Shaping an antibody to a Brachyspira sugar transporter subunit

A methionine, flanked by glycines at the start of a helix, is the landmark of this site on the PTS sugar transporter subunit IIB from Brachyspira. The binder is an antibody Fv. Every structure and binding effect described here comes from computation, not measurement.

Target sequence: MKKILVVCRTGMGTSMLLKIKVEQIISSLNLDAEVYHDVTSAISVYNDIDILITMKDLADEFKGKFPIVIGVASINKEEIKSKILEALK

Starting antibody: VH: EVQLQQPGPVLVKPGASVRMSCKASGYTFTSSDINWVKQSHGKSLEWIGIINPKYGTTKYNQKFKGKATLTVDTSSSTAYMELNSLTSEDSAVYYCTRYEFNVKTNILIQYWGQGTSVTVSS VL: DVVLTQTPLSLPVNIGDQASISCKSTKSLLDDDGDLFLDWYLQKPGQSPQLLIYLDSNRASGVPDRFSGSGSGTDFTLKISRVEAEDLGVYYCFQMSETATFGSGTKLEIK

Structure prediction before any mutation:
Amino acid sequence: MKKILVVCRTGMGTSMLLKIKVEQIISSLNLDAEVYHDVTSAISVYNDIDILITMKDLADEFKGKFPIVIGVASINKEEIKSKILEALK
Amino acid sequence: EVQLQQPGPVLVKPGASVRMSCKASGYTFTSSDINWVKQSHGKSLEWIGIINPKYGTTKYNQKFKGKATLTVDTSSSTAYMELNSLTSEDSAVYYCTRYEFNVKTNILIQYWGQGTSVTVSS
Amino acid sequence: DVVLTQTPLSLPVNIGDQASISCKSTKSLLDDDGDLFLDWYLQKPGQSPQLLIYLDSNRASGVPDRFSGSGSGTDFTLKISRVEAEDLGVYYCFQMSETATFGSGTKLEIK
Repeated sequence: MKKILVVCRTGMGTSMLLKIKVEQIISSLNLDAEVYHDVTSAISVYNDIDILITMKDLADEFKGKFPIVIGVASINKEEIKSKILEALK
Repeated sequence: EVQLQQPGPVLVKPGASVRMSCKASGYTFTSSDINWVKQSHGKSLEWIGIINPKYGTTKYNQKFKGKATLTVDTSSSTAYMELNSLTSEDSAVYYCTRYEFNVKTNILIQYWGQGTSVTVSS
Repeated sequence: DVVLTQTPLSLPVNIGDQASISCKSTKSLLDDDGDLFLDWYLQKPGQSPQLLIYLDSNRASGVPDRFSGSGSGTDFTLKISRVEAEDLGVYYCFQMSETATFGSGTKLEIK
């Protein structure tokens, strides 16, 4: 089971929205994953995450801190799905 | 059968603190957030804050920063909210609630506790 | 923060009437996929709030089809096609985009 953390710089509701979209994508791809969400300031407490998904402007700050780091330009479901598929190659 | 169990009414004095519980059952406690909501008598609902029970991370409505403190005890599957420095303005019903998104049915489900009535009186 | 303003605050109706409740947001709740992140709740007297509509137009489990939601970014409407006695109570809109906020509430009551 993969563990996915979704973070946004602001708004717990915005990260919740992104989490819902990621859960829909995981279901559509038939992947075995658990999805979490939080604000950026909480990211340092997470130590068992396989994939971090965040906005593109933040993604470079977290490279090397998680096995896979995905930066997205928007909360668009097709962009996020494409980047998840590319990262899991 | 998901349940969020909250205690019955409490009467407290001004200036005191109160800690109320929200005991979860019927699901994995650490799998979803717990939200807290205030409803003053004759007034609208106000979101207080949210806690992630797995990591203990919190976010508060700015109005309730310094007033409310959210914690969890994962060993008992219980979320807590503490209100400090109580005044008559804090007299309200306080709910805990959680969201669940079912990817199979594509339905968002929300579960509410029955609410804890807090009365602050001299 | 996002402010949700409901109108009317009180809506007296007869059983069988159509009812319409407005919720206006200070910020667009439309996302990049075209989803509208606004929910509707009903709180019947003496009960916890219950979810009626989520994501603007989706009925929650067990909600009759006389309830419908619609919206366009900042303007949202909940309609009840034929009010029944069990529909009485206070209706709230709710959003959770940046923070979580409730609307001011609309009390549906019998004339």

Numbering runs sequentially along each chain, without an antibody numbering scheme. Antibody residues are marked VH or VL, and unmarked residues belong to the target.

In the starting model, VH Ile50 and VH Lys59 touch that methionine, Met12. CDR-H2 also lies across Tyr36, Val45 and Tyr46, CDR-H3 meets the helix around Gln24, and aspartates in CDR-L1 pair with Lys21. Each design is made from, and compared with, the best so far, called the reference.

Design 1. Would VH Y99I + VL D32S + VL F37Y + VL M96L help or hurt the interaction with the target? Prediction: hurt. In the reference, VL Phe37 in CDR-L1 rests against Leu17, while the other changed residues only graze the target. The variant has no reliable pose, so its contacts cannot show which change is responsible. The starting antibody remains the reference.

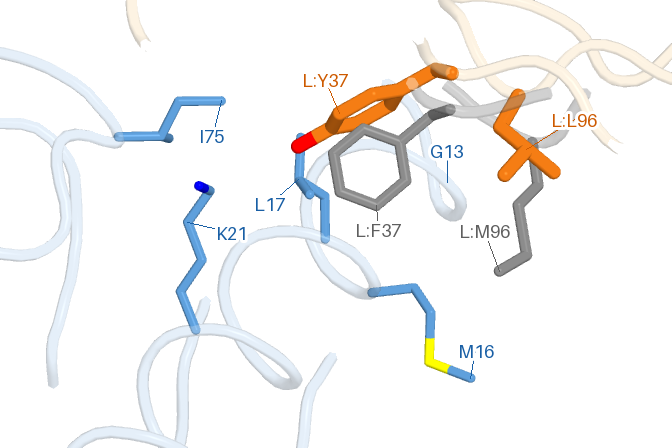
VL M96L and VL F37Y, overlaid on the earlier design's pose near Gly13, Met16 and Leu17, with old side chains gray, new ones orange and target residues blue. Only one of the repeated predictions is pictured each time, with dashes for its possible hydrogen bonds; only those that persist from model to model count as bonds in the text.

Design 2. Does binding survive VH S31R intact? Prediction: yes, and it improves. Neither the serine nor the arginine at this CDR-H1 position holds a steady contact with the target. Across the interface, CDR-L1 gains packing against Ser74, Ile75 and Asn76, but the contacts do not explain how the arginine helps. This becomes the reference.

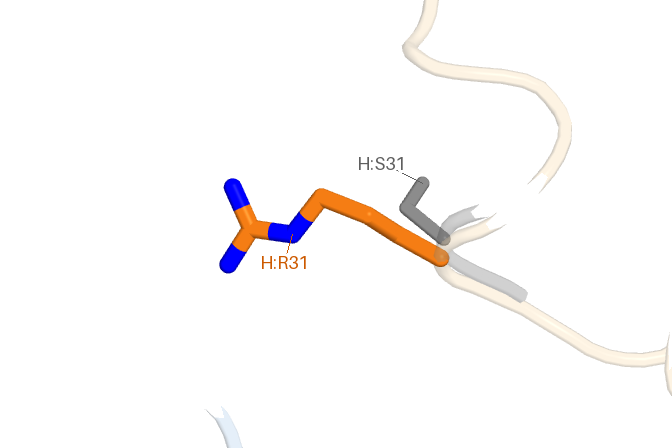
VH S31R, with no target residue close enough to be drawn.

Design 3. Is the VH Y55W variant expected to strengthen or weaken binding? Prediction: weaken it greatly. VH Tyr55 in CDR-H2 lies against Tyr36, Val45 and Tyr46 and hydrogen-bonds to Asp48. Tryptophan is bulkier and lacks the hydroxyl, but with no dependable pose for the variant, the cause stays uncertain. The change is dropped.

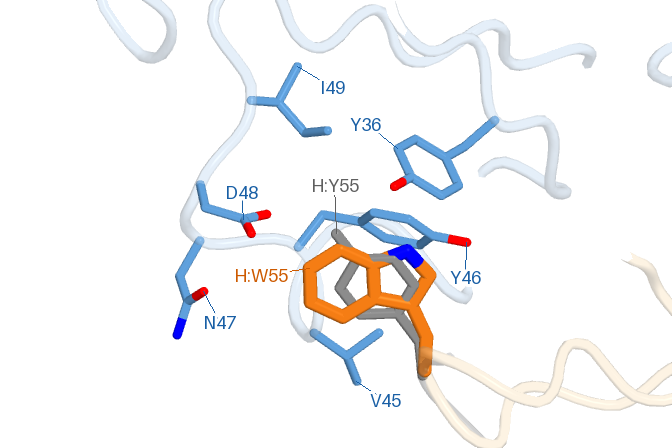
VH Y55W, overlaid on the earlier design's pose near Tyr36, Val45, Tyr46 and Asp48.

Design 4. Would VH Y55W + VL D31F help or hurt? Prediction: help. VH Trp55 gives up the bond to Asp48 but extends the tyrosine's packing to Leu5 and Ile49. In CDR-L1, VL Phe31 trades the aspartate's salt bridge with Lys21 for a place against Gly13, Thr14 and Leu17.

The same tryptophan fares badly alone, so the phenylalanine makes the difference here, perhaps by settling the antibody where both rings can cover nonpolar surface. VL D31F is not tested alone. Both changes enter the reference.

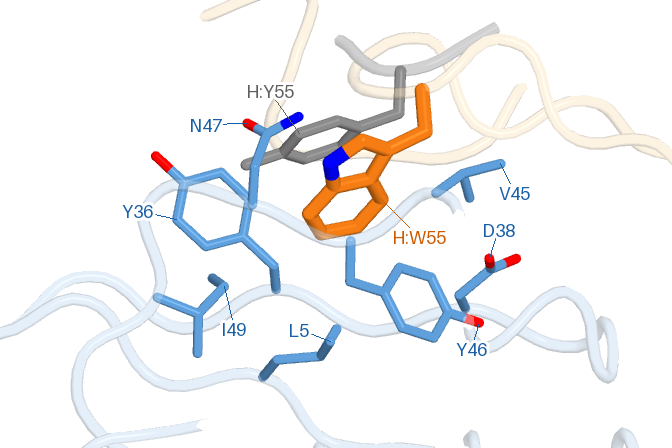
VH Y55W among Leu5, Tyr36, Val45, Tyr46 and Ile49.

Design 5. Does binding survive VL D35F intact? Prediction: yes, about unchanged. VL Asp35 in CDR-L1 touches Leu17 and forms a salt bridge with Lys21, whereas phenylalanine simply packs against both. Lysine has a long hydrocarbon stem, and covering it may make up for the lost charge pair. The reference stands.

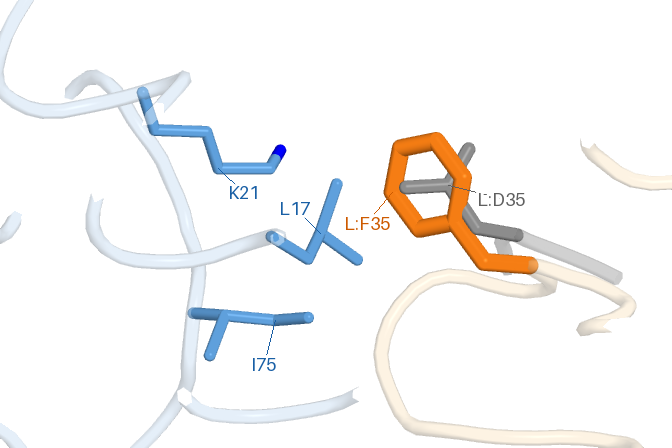
VL D35F beside Leu17, Lys21 and Ile75.

Design 6. Is the VL F37I variant expected to strengthen or weaken binding? Prediction: neither; it stays about the same. VL Phe37 contacts Gly13, Met16 and Leu17, while the smaller isoleucine only brushes Leu17. The ring therefore seems dispensable, or small contact gains in VH offset its loss. The change is not kept.

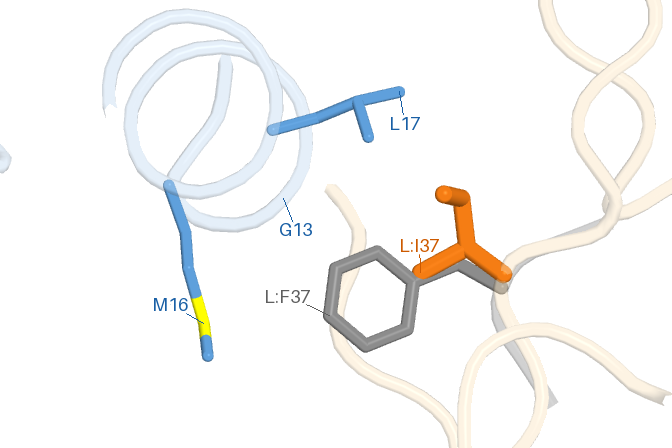
VL F37I next to Gly13, Met16 and Leu17.

Design 7. Would VL D32V + VL D35Y + VL F37I + VL M96S help or hurt? Prediction: help. VL Val32 adds Met55 and Ile75 to the aspartate's contact with Ser74. VL Tyr35 packs against Leu17, Lys21 and Ile75 and replaces the salt bridge to Lys21 with a hydrogen bond. VL Ile37 now sits on Gly13 and Thr14. In CDR-L3, methionine's packing on Met12 gives way to backbone hydrogen bonds from VL Ser96 to the main chain of Met12 and Gly13.

Wider nonpolar cover and a close backbone fit are plausible reasons, though no single change can take the credit. All four enter the reference.

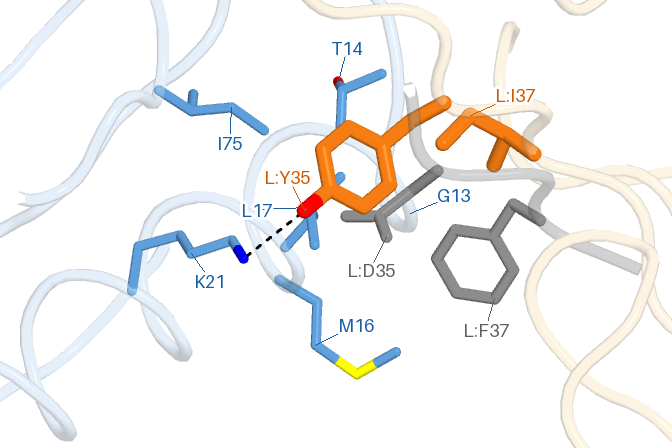
VL D35Y and VL F37I with Gly13, Thr14, Leu17, Lys21 and Ile75.

Design 8. Does binding survive VH D33T + VH W55N intact? Prediction: no, it weakens. In CDR-H1, threonine loses the hydrogen bond that VH Asp33 makes to His37. VH Asn55 touches Val45 and hydrogen-bonds to Tyr46, but lacks the tryptophan's reach to Leu5, Tyr36 and Ile49. New polar contacts nearby, including a salt bridge from VH Lys54 to Asp48, apparently cannot compensate. Neither change is kept.

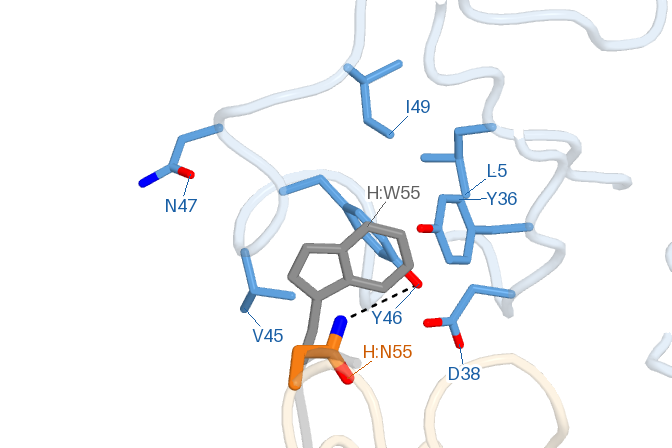
VH W55N with Leu5, Tyr36, Val45, Tyr46 and Ile49.

Design 9. Is the VH N35G + VL L55I variant expected to strengthen or weaken binding? Prediction: neither. Glycine removes the faint touch of VH Asn35, in CDR-H1, on Met12. In CDR-L2, isoleucine turns a glancing contact with Leu17 into packing. These shifts may be too minor to matter, or may cancel. The reference stands.

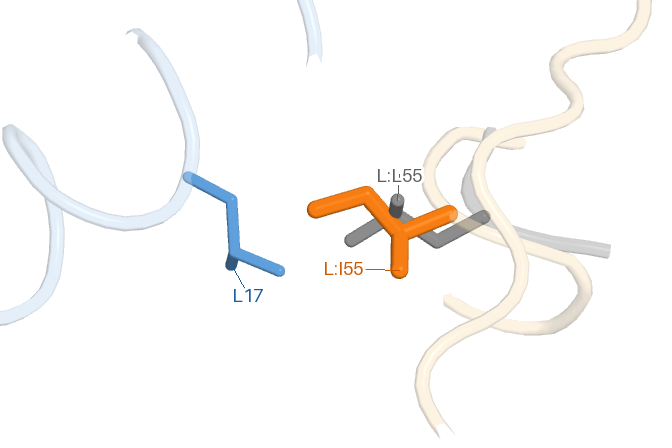
VL L55I beside Leu17.

Design 10. Would VH T57A help or hurt? Prediction: help. VH Thr57 in CDR-H2 hydrogen-bonds to Asp38 and touches Thr40 and Val45, while alanine rests against Tyr46. VH Lys54 now packs on Lys3, and VH Trp55 gains a hydrogen bond to the backbone of Asn47. A smaller side chain may let the whole loop seat better, which would outweigh the lost bond. This becomes the reference.

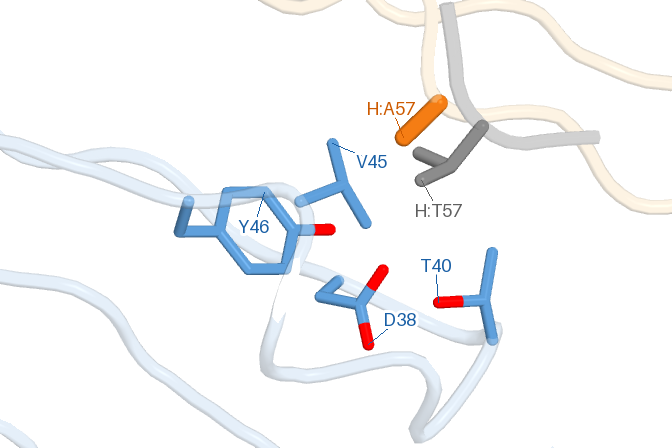
VH T57A with Asp38, Thr40, Val45 and Tyr46.

Design 11. Does binding survive VH F101L intact? Prediction: no, it weakens. VH Phe101 in CDR-H3 spans Ile20 and Gln24, on successive turns of the helix. Leucine keeps only Ile20, although VH Asn106 picks up contact with Gln24. Being hydrophobic seems insufficient here without the breadth of a ring. The phenylalanine stays.

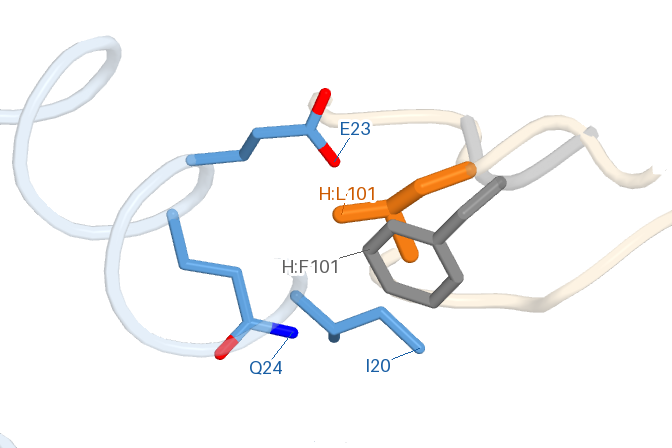
VH F101L against Ile20, Glu23 and Gln24.

Design 12. Is the VH D33S variant expected to strengthen or weaken binding? Prediction: neither. Serine loses the aspartate's hydrogen bond to His37 and makes no lasting contact in its place, so that bond appears to be worth little. This points toward VH W55N as the costlier change in design 8, although threonine and serine need not behave alike. The reference stands.

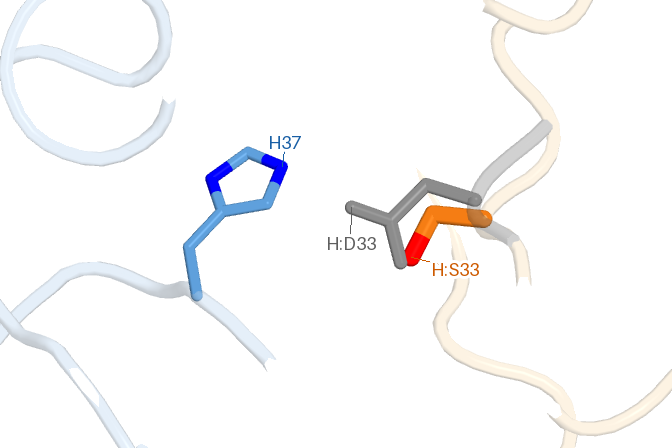
VH D33S near His37.

Design 13. Would VH R31M + VL Y35S + VL F94L + VL S96I help or hurt? Prediction: hurt badly. VH Arg31 by now forms a salt bridge with Glu34; methionine loses it, though it packs along Glu34, Val35 and Tyr36. VL Ser35 scarcely reaches Leu17 and gives up the tyrosine's hold on Lys21 and Ile75.

In CDR-L3, VL Leu94 loses a faint touch on Met12, and VL Ile96 packs against Met12 and Gly13 without the serine's backbone bond. VL Val32 also leaves Met55 and Ile75. The blame cannot be divided among the changes, and none is kept.

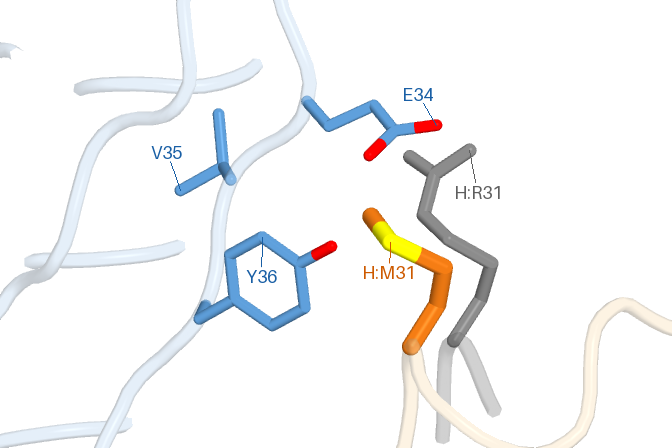
VH R31M alongside Glu34, Val35 and Tyr36.

Design 14. Does binding survive VH N52Q intact? Prediction: yes, and it improves. VH Asn52 in CDR-H2 only skims Tyr36 and His37. Glutamine, longer by a methylene, packs against Tyr36, so the gain probably comes from extra reach with the same amide chemistry. This becomes the reference.

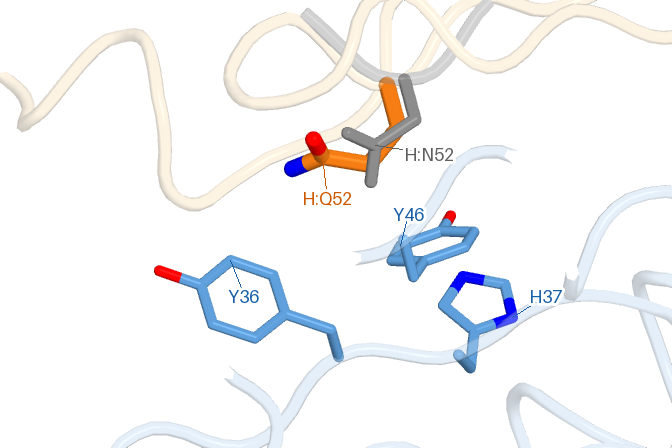
VH N52Q with Tyr36, His37 and Tyr46.

Design 15. Is the VL D33N variant expected to strengthen or weaken binding? Prediction: neither. VL Asp33 in CDR-L1 touches Ser74 and Ile75 and hydrogen-bonds to the backbone of Ile75 and Asn76. Asparagine retains only the packing and bond to Ile75, which suggests that the negative charge is not essential. The reference stands.

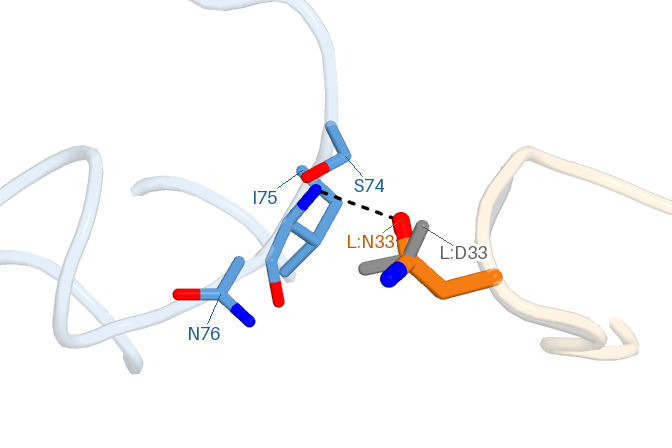
VL D33N beside Ser74, Ile75 and Asn76.

Design 16. Would VH K54M + VH A57D help or hurt? Prediction: hurt badly. VH Met54 keeps the lysine's contact with Tyr36 but loses Lys3. VH Asp57 touches Val39, Thr40 and Tyr46 and hydrogen-bonds to Tyr46, yet it brings a negative charge close to Asp38. Repulsion and added bulk are likely culprits, though neither change is tested separately. Both are dropped.

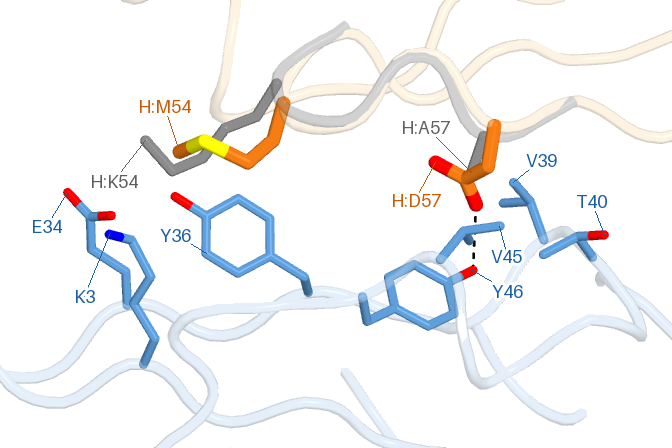
VH A57D and VH K54M with Lys3, Tyr36, Val39, Thr40 and Tyr46.

Design 17. Does binding survive VL S96V intact? Prediction: no, it weakens. Valine packs against Met12 and Gly13 but loses the serine's backbone hydrogen bond to Gly13, and VL Asp33 loses its bond to Asn76. A branched side chain may obstruct the close approach of the main chains, which would also fit isoleucine in design 13 and leucine in design 1. The serine stays.

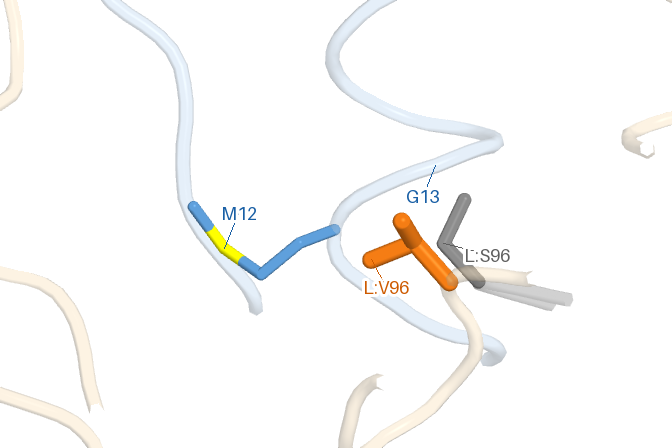
VL S96V against Met12 and Gly13.

The best overall is design 14, which has a confidently modelled interface and is predicted to bind far better than the start. It carries VH S31R + N52Q + Y55W + T57A and VL D31F + D32V + D35Y + F37I + M96S.

Final antibody: VH: EVQLQQPGPVLVKPGASVRMSCKASGYTFTRSDINWVKQSHGKSLEWIGIIQPKWGATKYNQKFKGKATLTVDTSSSTAYMELNSLTSEDSAVYYCTRYEFNVKTNILIQYWGQGTSVTVSS VL: DVVLTQTPLSLPVNIGDQASISCKSTKSLLFVDGYLILDWYLQKPGQSPQLLIYLDSNRASGVPDRFSGSGSGTDFTLKISRVEAEDLGVYYCFQSSETATFGSGTKLEIK

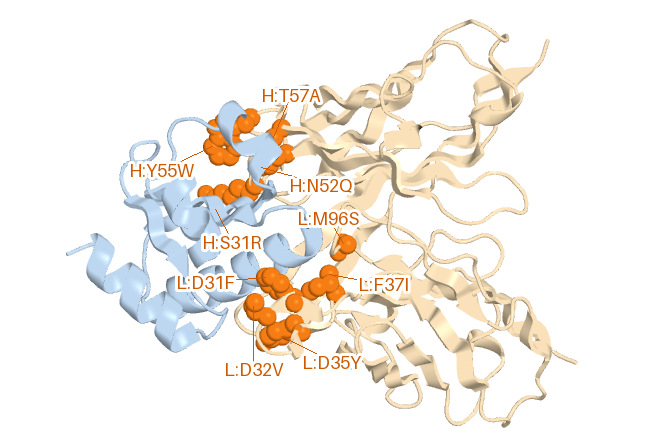
The whole final complex, with the target pale blue, the antibody pale orange and side chains that differ from the start as orange spheres.

What does this target want from a binder? Around Tyr36, Val45, Tyr46 and Ile49, the predictions favor a closely seated CDR-H2, with glutamine at VH 52, a small alanine at VH 57 and tryptophan at VH 55, the last only in the company of VL Phe31. They also favor arginine at VH 31, within reach of Glu34, and an aromatic ring at VH 101 across Ile20 and Gln24.

Around Thr14, Leu17 and Ile75, they favor a largely nonpolar CDR-L1, with rings at VL 31 and VL 35 and aliphatic side chains at VL 32 and VL 37, though these gains come only in combinations. At VL 96, they favor a small serine whose backbone can bond to Gly13.

The predictions argue against a branched side chain at VL 96 and a smaller one at VH 101. Less firmly, because other changes come with them, they argue against an acid near Asp38 and small polar replacements for the rings at VH 55 and VL 35. Several polar contacts, including those to His37 and Asp38, prove expendable in these models, where a close fit often seems to count for more.